Interviewer: The target is a response regulatory domain-containing protein, with this sequence: MKKIDCIYIVDDDPITVFGIKKMLKSIVICKDINTFKNGKLALDDLKKRIDKGSILPEVIFLDINMPIMDGWEFLEEFVSLKLEEKIIINVITSSIDPLDYQKWNSYRLKCLHYISYKNKPLYKIDGTDLERINLAS

The starting minibinder is: QSPLKALFRIYLSEFLKLLEKKDEIKKKGDKNDDDIEELDKKIDSYYEIVLSLKYLVKREERRNQ

Structure prediction before any mutation:
Amino acid sequence: MKKIDCIYIVDDDPITVFGIKKMLKSIVICKDINTFKNGKLALDDLKKRIDKGSILPEVIFLDINMPIMDGWEFLEEFVSLKLEEKIIINVITSSIDPLDYQKWNSYRLKCLHYISYKNKPLYKIDGTDLERINLAS
Amino acid sequence: QSPLKALFRIYLSEFLKLLEKKDEIKKKGDKNDDDIEELDKKIDSYYEIVLSLKYLVKREERRNQ
């Protein structure tokens, strides 16, 4: 199994959070899985880790529709941090709106991070979601 | 008010209670693996039910639009 030091799950739906954790248990060894009910909480924790020089997440599962700070607002702030390491961001949405797909594509093209786009419900997570074997810059 | 939506809320409530119960057991530091394993099986069963009901409720809402 792949070993990952830190994973973020940013989603206010406890059904989705449980499902992601359940699928991860079978494919990854990770002792630092952090869950956040909105983008603000996740961003605050990330900034604290940056300030302290702590381990940053290698993989983020990011819901779009959340209270307080939605997933697009989180992405905007996240990209502005200009982190040196490439982070895998799996955007997970129940949206069928083409504008959300266009927003995803714009973020994918303007930063060094790997940003994927997945529909809910999420039935499967595999190694390509965690490592992206083709993570070429 | 949909009977399917009411059923979803009931099962979701029970699912969340089971998750909370597991968290409380973990905070106490008890090492009864058989009790945790039995709880995990129940949680998994309720998860499958809740996931299915969520899908069906969403389908019903789309049909009513």

Designer: Every structure and binding outcome here is predicted, and nothing is measured.

Interviewer: How does the binder fare with Leu12Ala and Leu51Val?

Designer: It is about level by the score, so the starting design remains the current lead. In helix 1, Leu12 rests against target Ile15, which alanine only grazes. In helix 2, the shorter Val51 keeps target Tyr123 but loses Pro121. Binder Phe8 also leaves Ile15. The contacts don't explain why these losses cost so little.

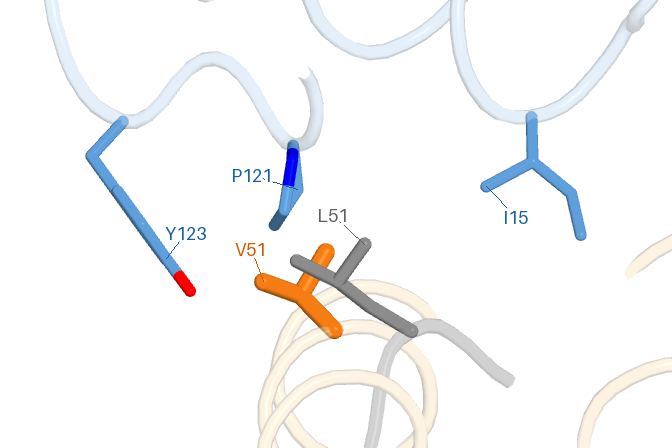
Leu51Val is shown near target Ile15, Pro121 and Tyr123, with the old side chain gray, the new one orange and target residues blue. In every panel, a dashed line is a polar contact in that particular model; the text counts only contacts that most of the models share.

Interviewer: What about Leu16Val with Tyr47Ser?

Designer: That variant is inferior by the score. Val16, in helix 1, still meets target Pro14. Tyr47, in helix 2, spreads across target Ile15, Phe18, Gly19 and Lys22, whereas serine reaches only Phe18. Binder Phe8 and Leu12 lose Ile15 too. Removing the broad ring is the likelier cause, since glycine leaves room on the target helix that serine cannot fill.

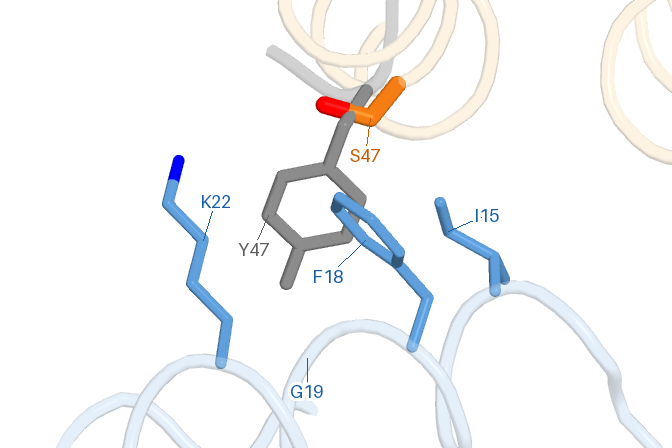
Tyr47Ser is shown with target Ile15, Phe18, Gly19 and Lys22.

Interviewer: And Arg9Lys with Ser45Phe?

Designer: The score is essentially unchanged, and neither change is kept. Position 9 in helix 1 and position 45 in helix 2 have no lasting contact with the target before or after, so the added ring apparently has nothing to lie against.

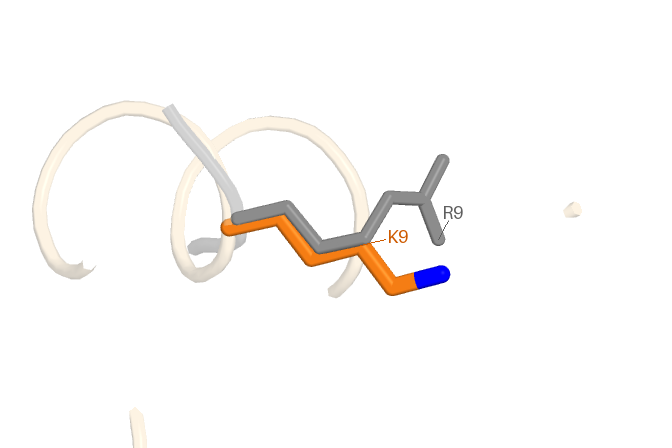
Arg9Lys is shown with no target residue near enough to draw.

Interviewer: What happens with Phe15Arg, Ile43Leu and Tyr47Thr?

Designer: The result is far inferior by the score. In the current lead, Phe15 from helix 1 joins Ile43 and Tyr47 from helix 2 around target Phe18. The variant cannot be placed reliably, so its contacts are unknown. Trading aromatic rings for a charge and a small polar group plausibly dismantles that hydrophobic cluster.

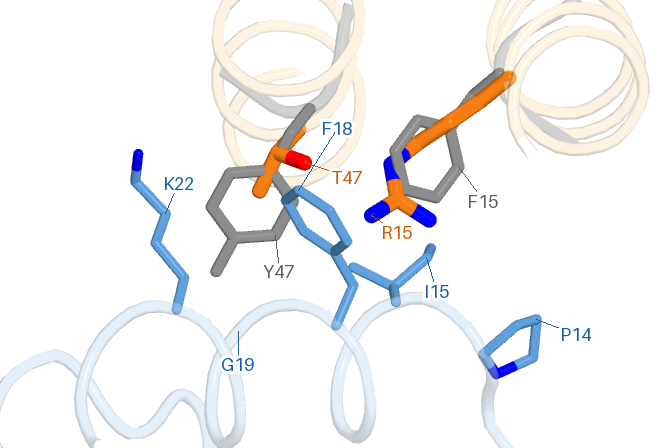
Tyr47Thr and Phe15Arg are overlaid on the earlier design's pose, beside target Pro14, Ile15, Phe18, Gly19 and Lys22.

Interviewer: How do Ile43Phe and Leu51Arg compare with the current lead?

Designer: By the score they are far inferior, and the binder's position becomes uncertain. Ile43 ordinarily touches target Phe18, while Leu51 lies on target Pro121 and Tyr123. Phenylalanine might crowd the first site, or arginine might bring an unpaired charge to the second. Their effects cannot be separated here.

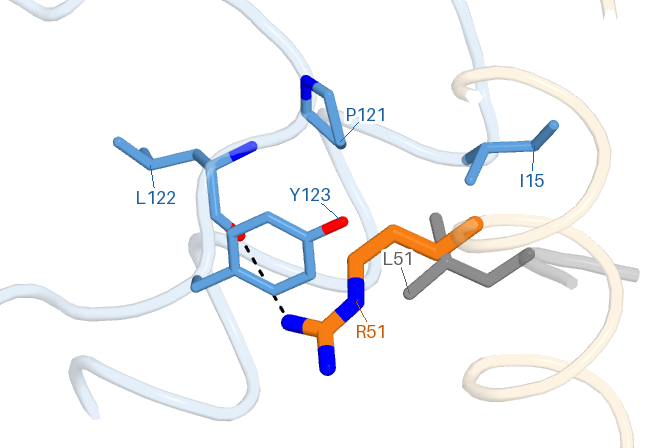
Leu51Arg appears with target Ile15, Pro121, Leu122 and Tyr123.

Interviewer: What do Ala6Arg, Leu16Val and Glu20Ala do?

Designer: They leave the score about where it is, so the current lead stays. All sit in helix 1. Positions 6 and 20 make no persistent target contact either way, and valine preserves leucine's contact with target Pro14. Since Leu16Val seems tolerated here, Tyr47Ser looks more responsible for the setback when those changes are paired.

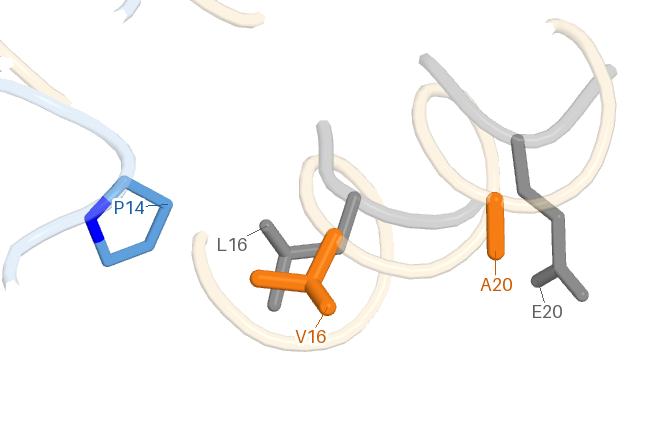
Leu16Val and Glu20Ala are shown with target Pro14.

Interviewer: What about Phe8Tyr and Phe15Ser?

Designer: This pair is far inferior by the score, with no dependable placement on the target. In the current lead, these helix 1 rings cover hydrophobic side chains: Phe8 meets target Ile15, and Phe15 meets target Phe18. Both variants replacing binder Phe15 fare very poorly, suggesting its ring matters, though neither changes it alone.

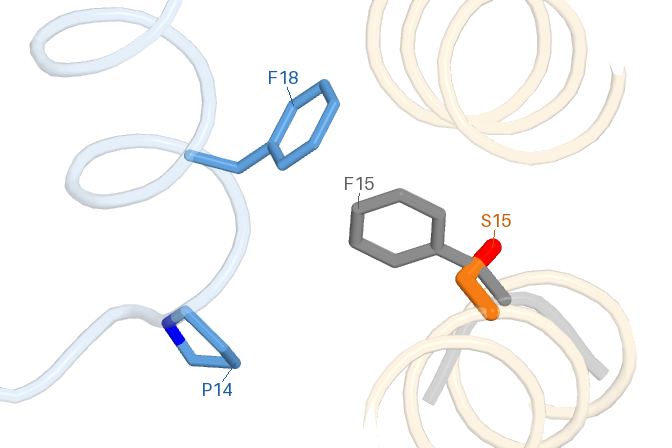
Phe15Ser is overlaid on the earlier design's pose, beside target Pro14 and Phe18.

Interviewer: And Ile43Leu with Val50Glu?

Designer: It comes out inferior by the score, although both helix 2 positions keep their partners: target Phe18 for 43 and target Ile15 for 50. Leucine is chemically close to isoleucine, so I suspect the glutamate. A carboxylate pressed against a hydrocarbon side chain gives up water without gaining a polar partner.

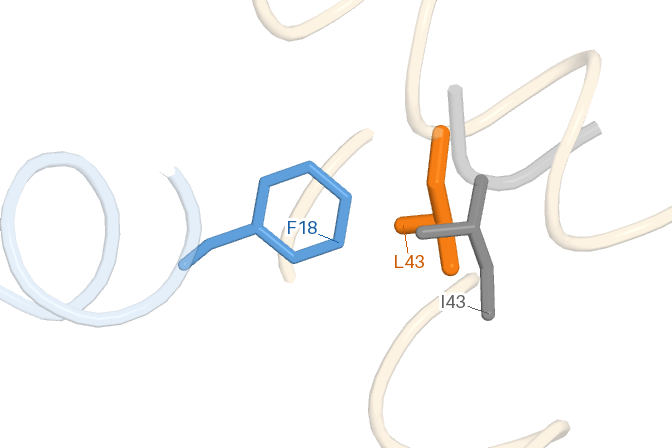
Ile43Leu is shown beside target Phe18.

Interviewer: Where do Leu12Glu and Lys54Tyr leave the design?

Designer: Inferior to the current lead by the score. Glu12 retains leucine's contact with target Ile15, again setting a charge against a nonpolar surface. In helix 2, Lys54 forms a salt bridge with target Asp13, which tyrosine exchanges for contact with target Pro121. Either the misplaced charge or the lost pairing could account for the decline.

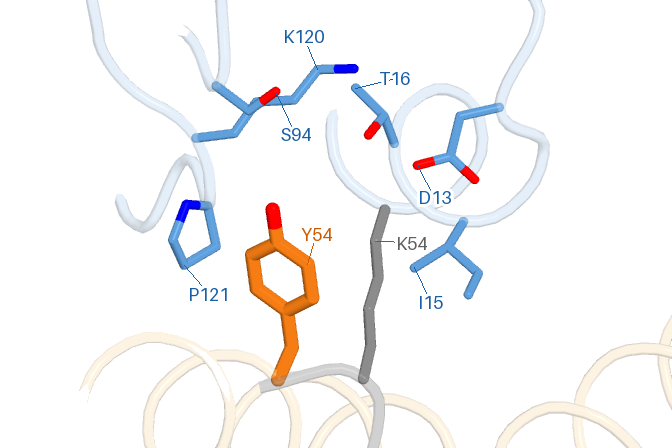
Lys54Tyr appears with target Asp13, Ile15, Thr16, Ser94, Lys120 and Pro121.

Interviewer: How about Lys22Thr, Tyr47Leu and Lys54Leu?

Designer: That combination is inferior by the score. Thr22 removes a helix 1 positive charge near target Lys25, which should ease repulsion. However, Leu47 keeps only target Phe18 and Gly19, and Leu54 touches target Ile15 instead of pairing with Asp13.

The binder also shifts: its Asp40 forms a salt bridge with target Lys22, its Ile43 meets that same lysine, and its Glu48 reaches target Tyr123, while its Leu16 leaves target Pro14. The gains apparently fail to offset the lost ring and Asp13 pairing.

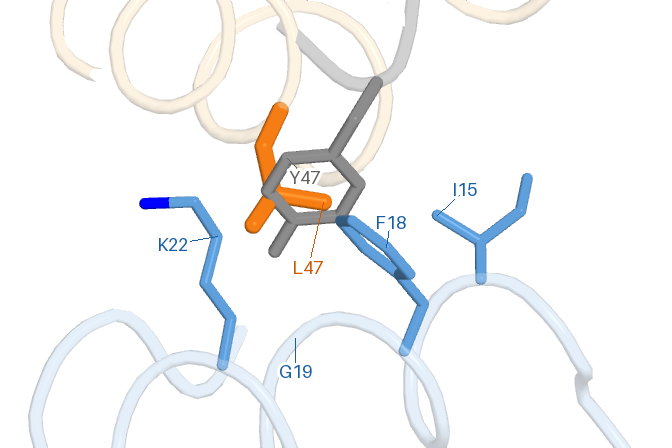
Tyr47Leu is shown with target Ile15, Phe18, Gly19 and Lys22.

Interviewer: What happens with Leu12Phe and Ile43Leu?

Designer: The variant is superior by the score and becomes the current lead, carrying both changes forward. Phe12 keeps target Ile15 and extends to Pro14, while Leu43 stays on target Phe18. Elsewhere, binder Leu51 gains target Ile15, and binder Tyr55 gains target Pro121. The larger ring probably covers the nonpolar Pro14 and Ile15 patch more fully, although Leu43 may contribute.

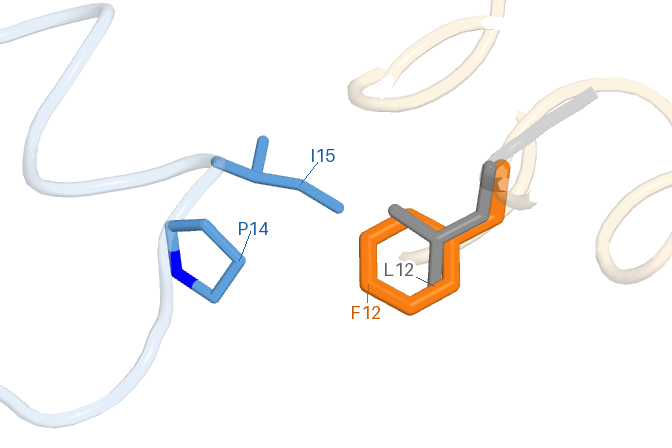
Leu12Phe is shown beside target Pro14 and Ile15.

Interviewer: And Lys54Arg with Tyr55Ala on that design?

Designer: Superior again by the score, so both join the current lead. Arg54 preserves the salt bridge to target Asp13 and also lies against Ile15. Next door in helix 2, alanine gives up tyrosine's contact with target Pro121, and binder Leu51 draws away from target Ile15 and Tyr123. Arginine's combination of charge and broader surface may outweigh those losses, but the benefit belongs to the pair.

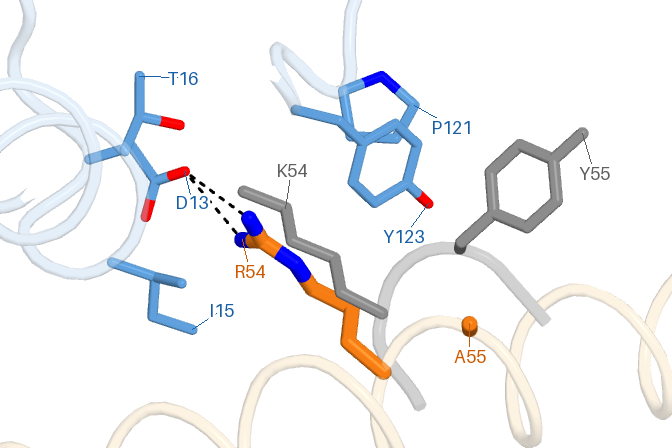
Lys54Arg and Tyr55Ala appear with target Asp13, Ile15, Thr16, Pro121 and Tyr123.

Interviewer: What do Leu43Asp, Tyr47Phe and Glu48Asp give?

Designer: A variant far inferior by the score, with no trustworthy binding arrangement. In the current lead, Leu43 and Tyr47 both contact target Phe18, while Glu48, also in helix 2, merely brushes target Lys22. Aspartate at 43 is the chief suspect because it puts a charge in the hydrophobic cluster. The other changes are chemically milder.

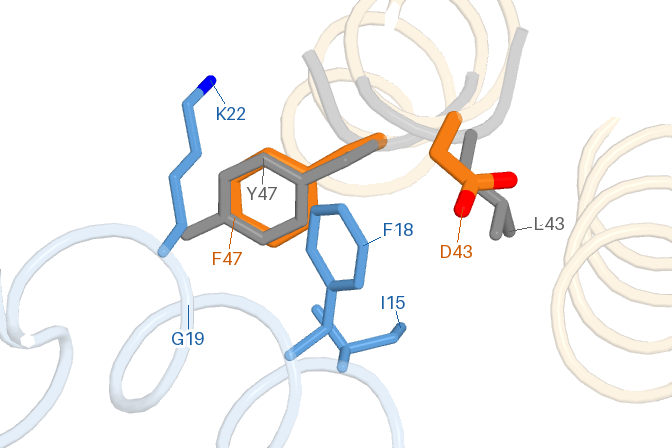
Tyr47Phe and Leu43Asp are shown with target Ile15, Phe18, Gly19 and Lys22.

Interviewer: How does Glu24Arg with Arg54Gln fare?

Designer: By the score it is inferior. Position 24, in helix 1, has no stable target contact with either side chain. Neutral Gln54 loses the salt bridge to target Asp13 and only skims Ile15. That points to position 54, and agrees with the other variants that remove its positive charge.

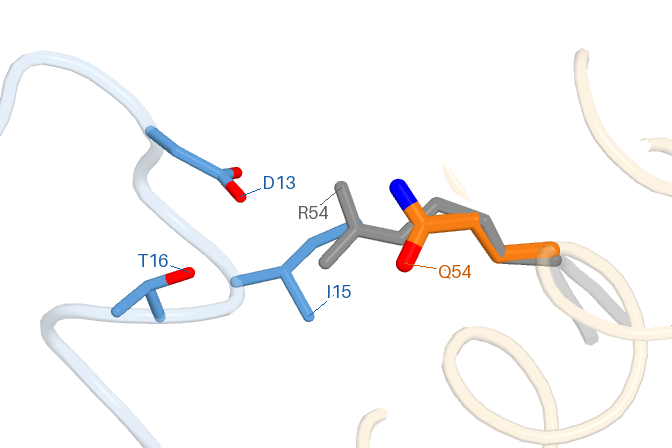
Arg54Gln is shown beside target Asp13, Ile15 and Thr16.

Interviewer: What about Tyr47Trp and Arg54Leu?

Designer: They are far inferior by the score, and the prediction cannot settle where the binder sits. Leucine cannot replace arginine's salt bridge to target Asp13, and tryptophan may be too bulky for tyrosine's place over target Phe18 and Gly19. With both changed, poor fit of the larger ring remains a guess.

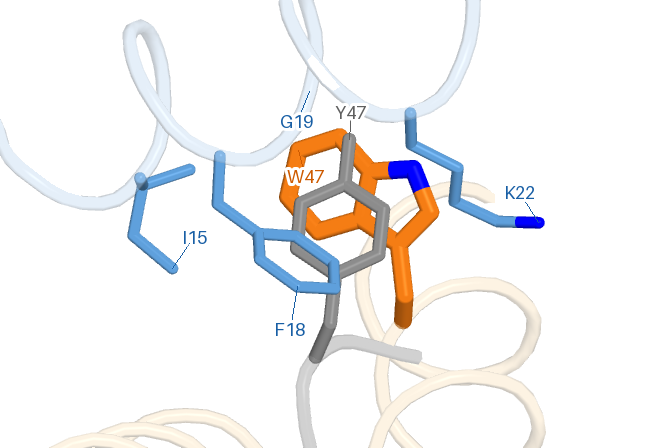
Tyr47Trp appears with target Ile15, Phe18, Gly19 and Lys22.

Interviewer: And Tyr47Phe, Leu51Phe and Lys58Trp?

Designer: This variant is superior by the score and becomes the current lead. Phe47 keeps tyrosine's contacts with target Ile15, Phe18, Gly19 and Lys22, so the hydroxyl appears dispensable. Where Leu51 only grazes target Ile15, Phe51 settles against it and against the target loop residues Pro121, Leu122 and Tyr123.

Farther along helix 2, Lys58 has no consistent partner, but Trp58 meets target Ser94, Lys120 and Pro121. Binder Arg54 adds a hydrogen bond to target Thr16, and binder Arg62 hydrogen-bonds to the backbone of target Ser94 while touching Ile96. The larger rings plausibly extend the interface onto the loops, though no single change can take the credit.

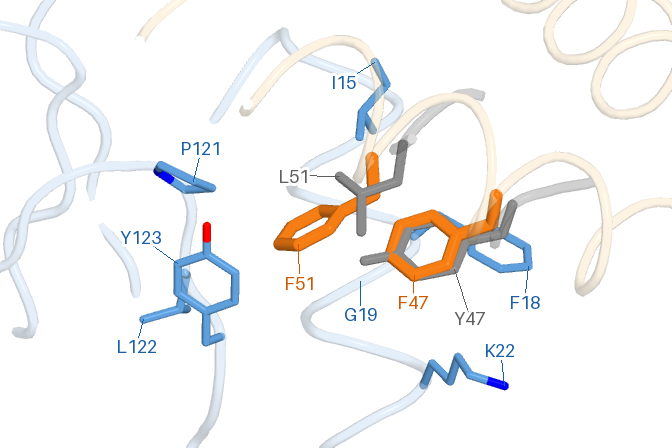
Tyr47Phe and Leu51Phe are shown with target Ile15, Phe18, Gly19, Lys22, Pro121, Leu122 and Tyr123.

Interviewer: Which design is best overall?

Designer: That one. It is far superior to the start by the score, and its interface is predicted with confidence. It carries Leu12Phe, Ile43Leu, Tyr47Phe, Leu51Phe, Lys54Arg, Tyr55Ala and Lys58Trp, giving this sequence: QSPLKALFRIYFSEFLKLLEKKDEIKKKGDKNDDDIEELDKKLDSYFEIVFSLRALVWREERRNQ

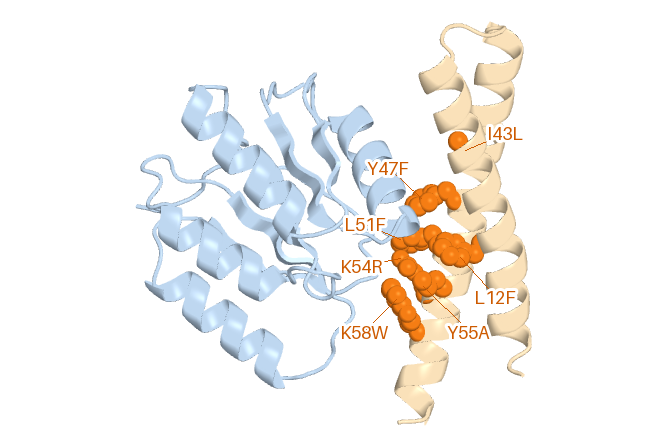
The whole final complex is shown with the target pale blue, the binder pale orange and side chains that differ from the start as orange spheres.

Interviewer: So what does this target want from a binder?

Designer: The predictions favor hydrophobic cover over the target's helical Pro14, Ile15, Phe18 and Gly19. The binder supplies phenylalanines at 8, 12, 15 and 47, supported by aliphatic side chains at 16, 19, 43 and 50. Tyrosine also serves at 47. Toward the target loops around Pro121 and Ser94, the favored combination is large aromatics at 51 and 58, with a small Ala55 that touches Pro121 in the final model.

Around that core, they favor matched polar partners: a positive residue at binder 54, arginine in the best design, for target Asp13 and Thr16; binder Asp44 in a salt bridge with target Lys22; and binder Arg62 for the target's Ser94 backbone.

Because the changes come in groups, the warnings are inferences. The predictions disfavor charges at binder 12, 15, 43, 50 and 51, loss of the ring at 15 or 47, a neutral residue at 54, and possibly extra bulk at 43 or 47. Changes at positions without target contact, such as 6, 9, 20 and 45, show little effect, but position 58 suggests that one bordering the interface can join it when given a side chain broad enough to reach.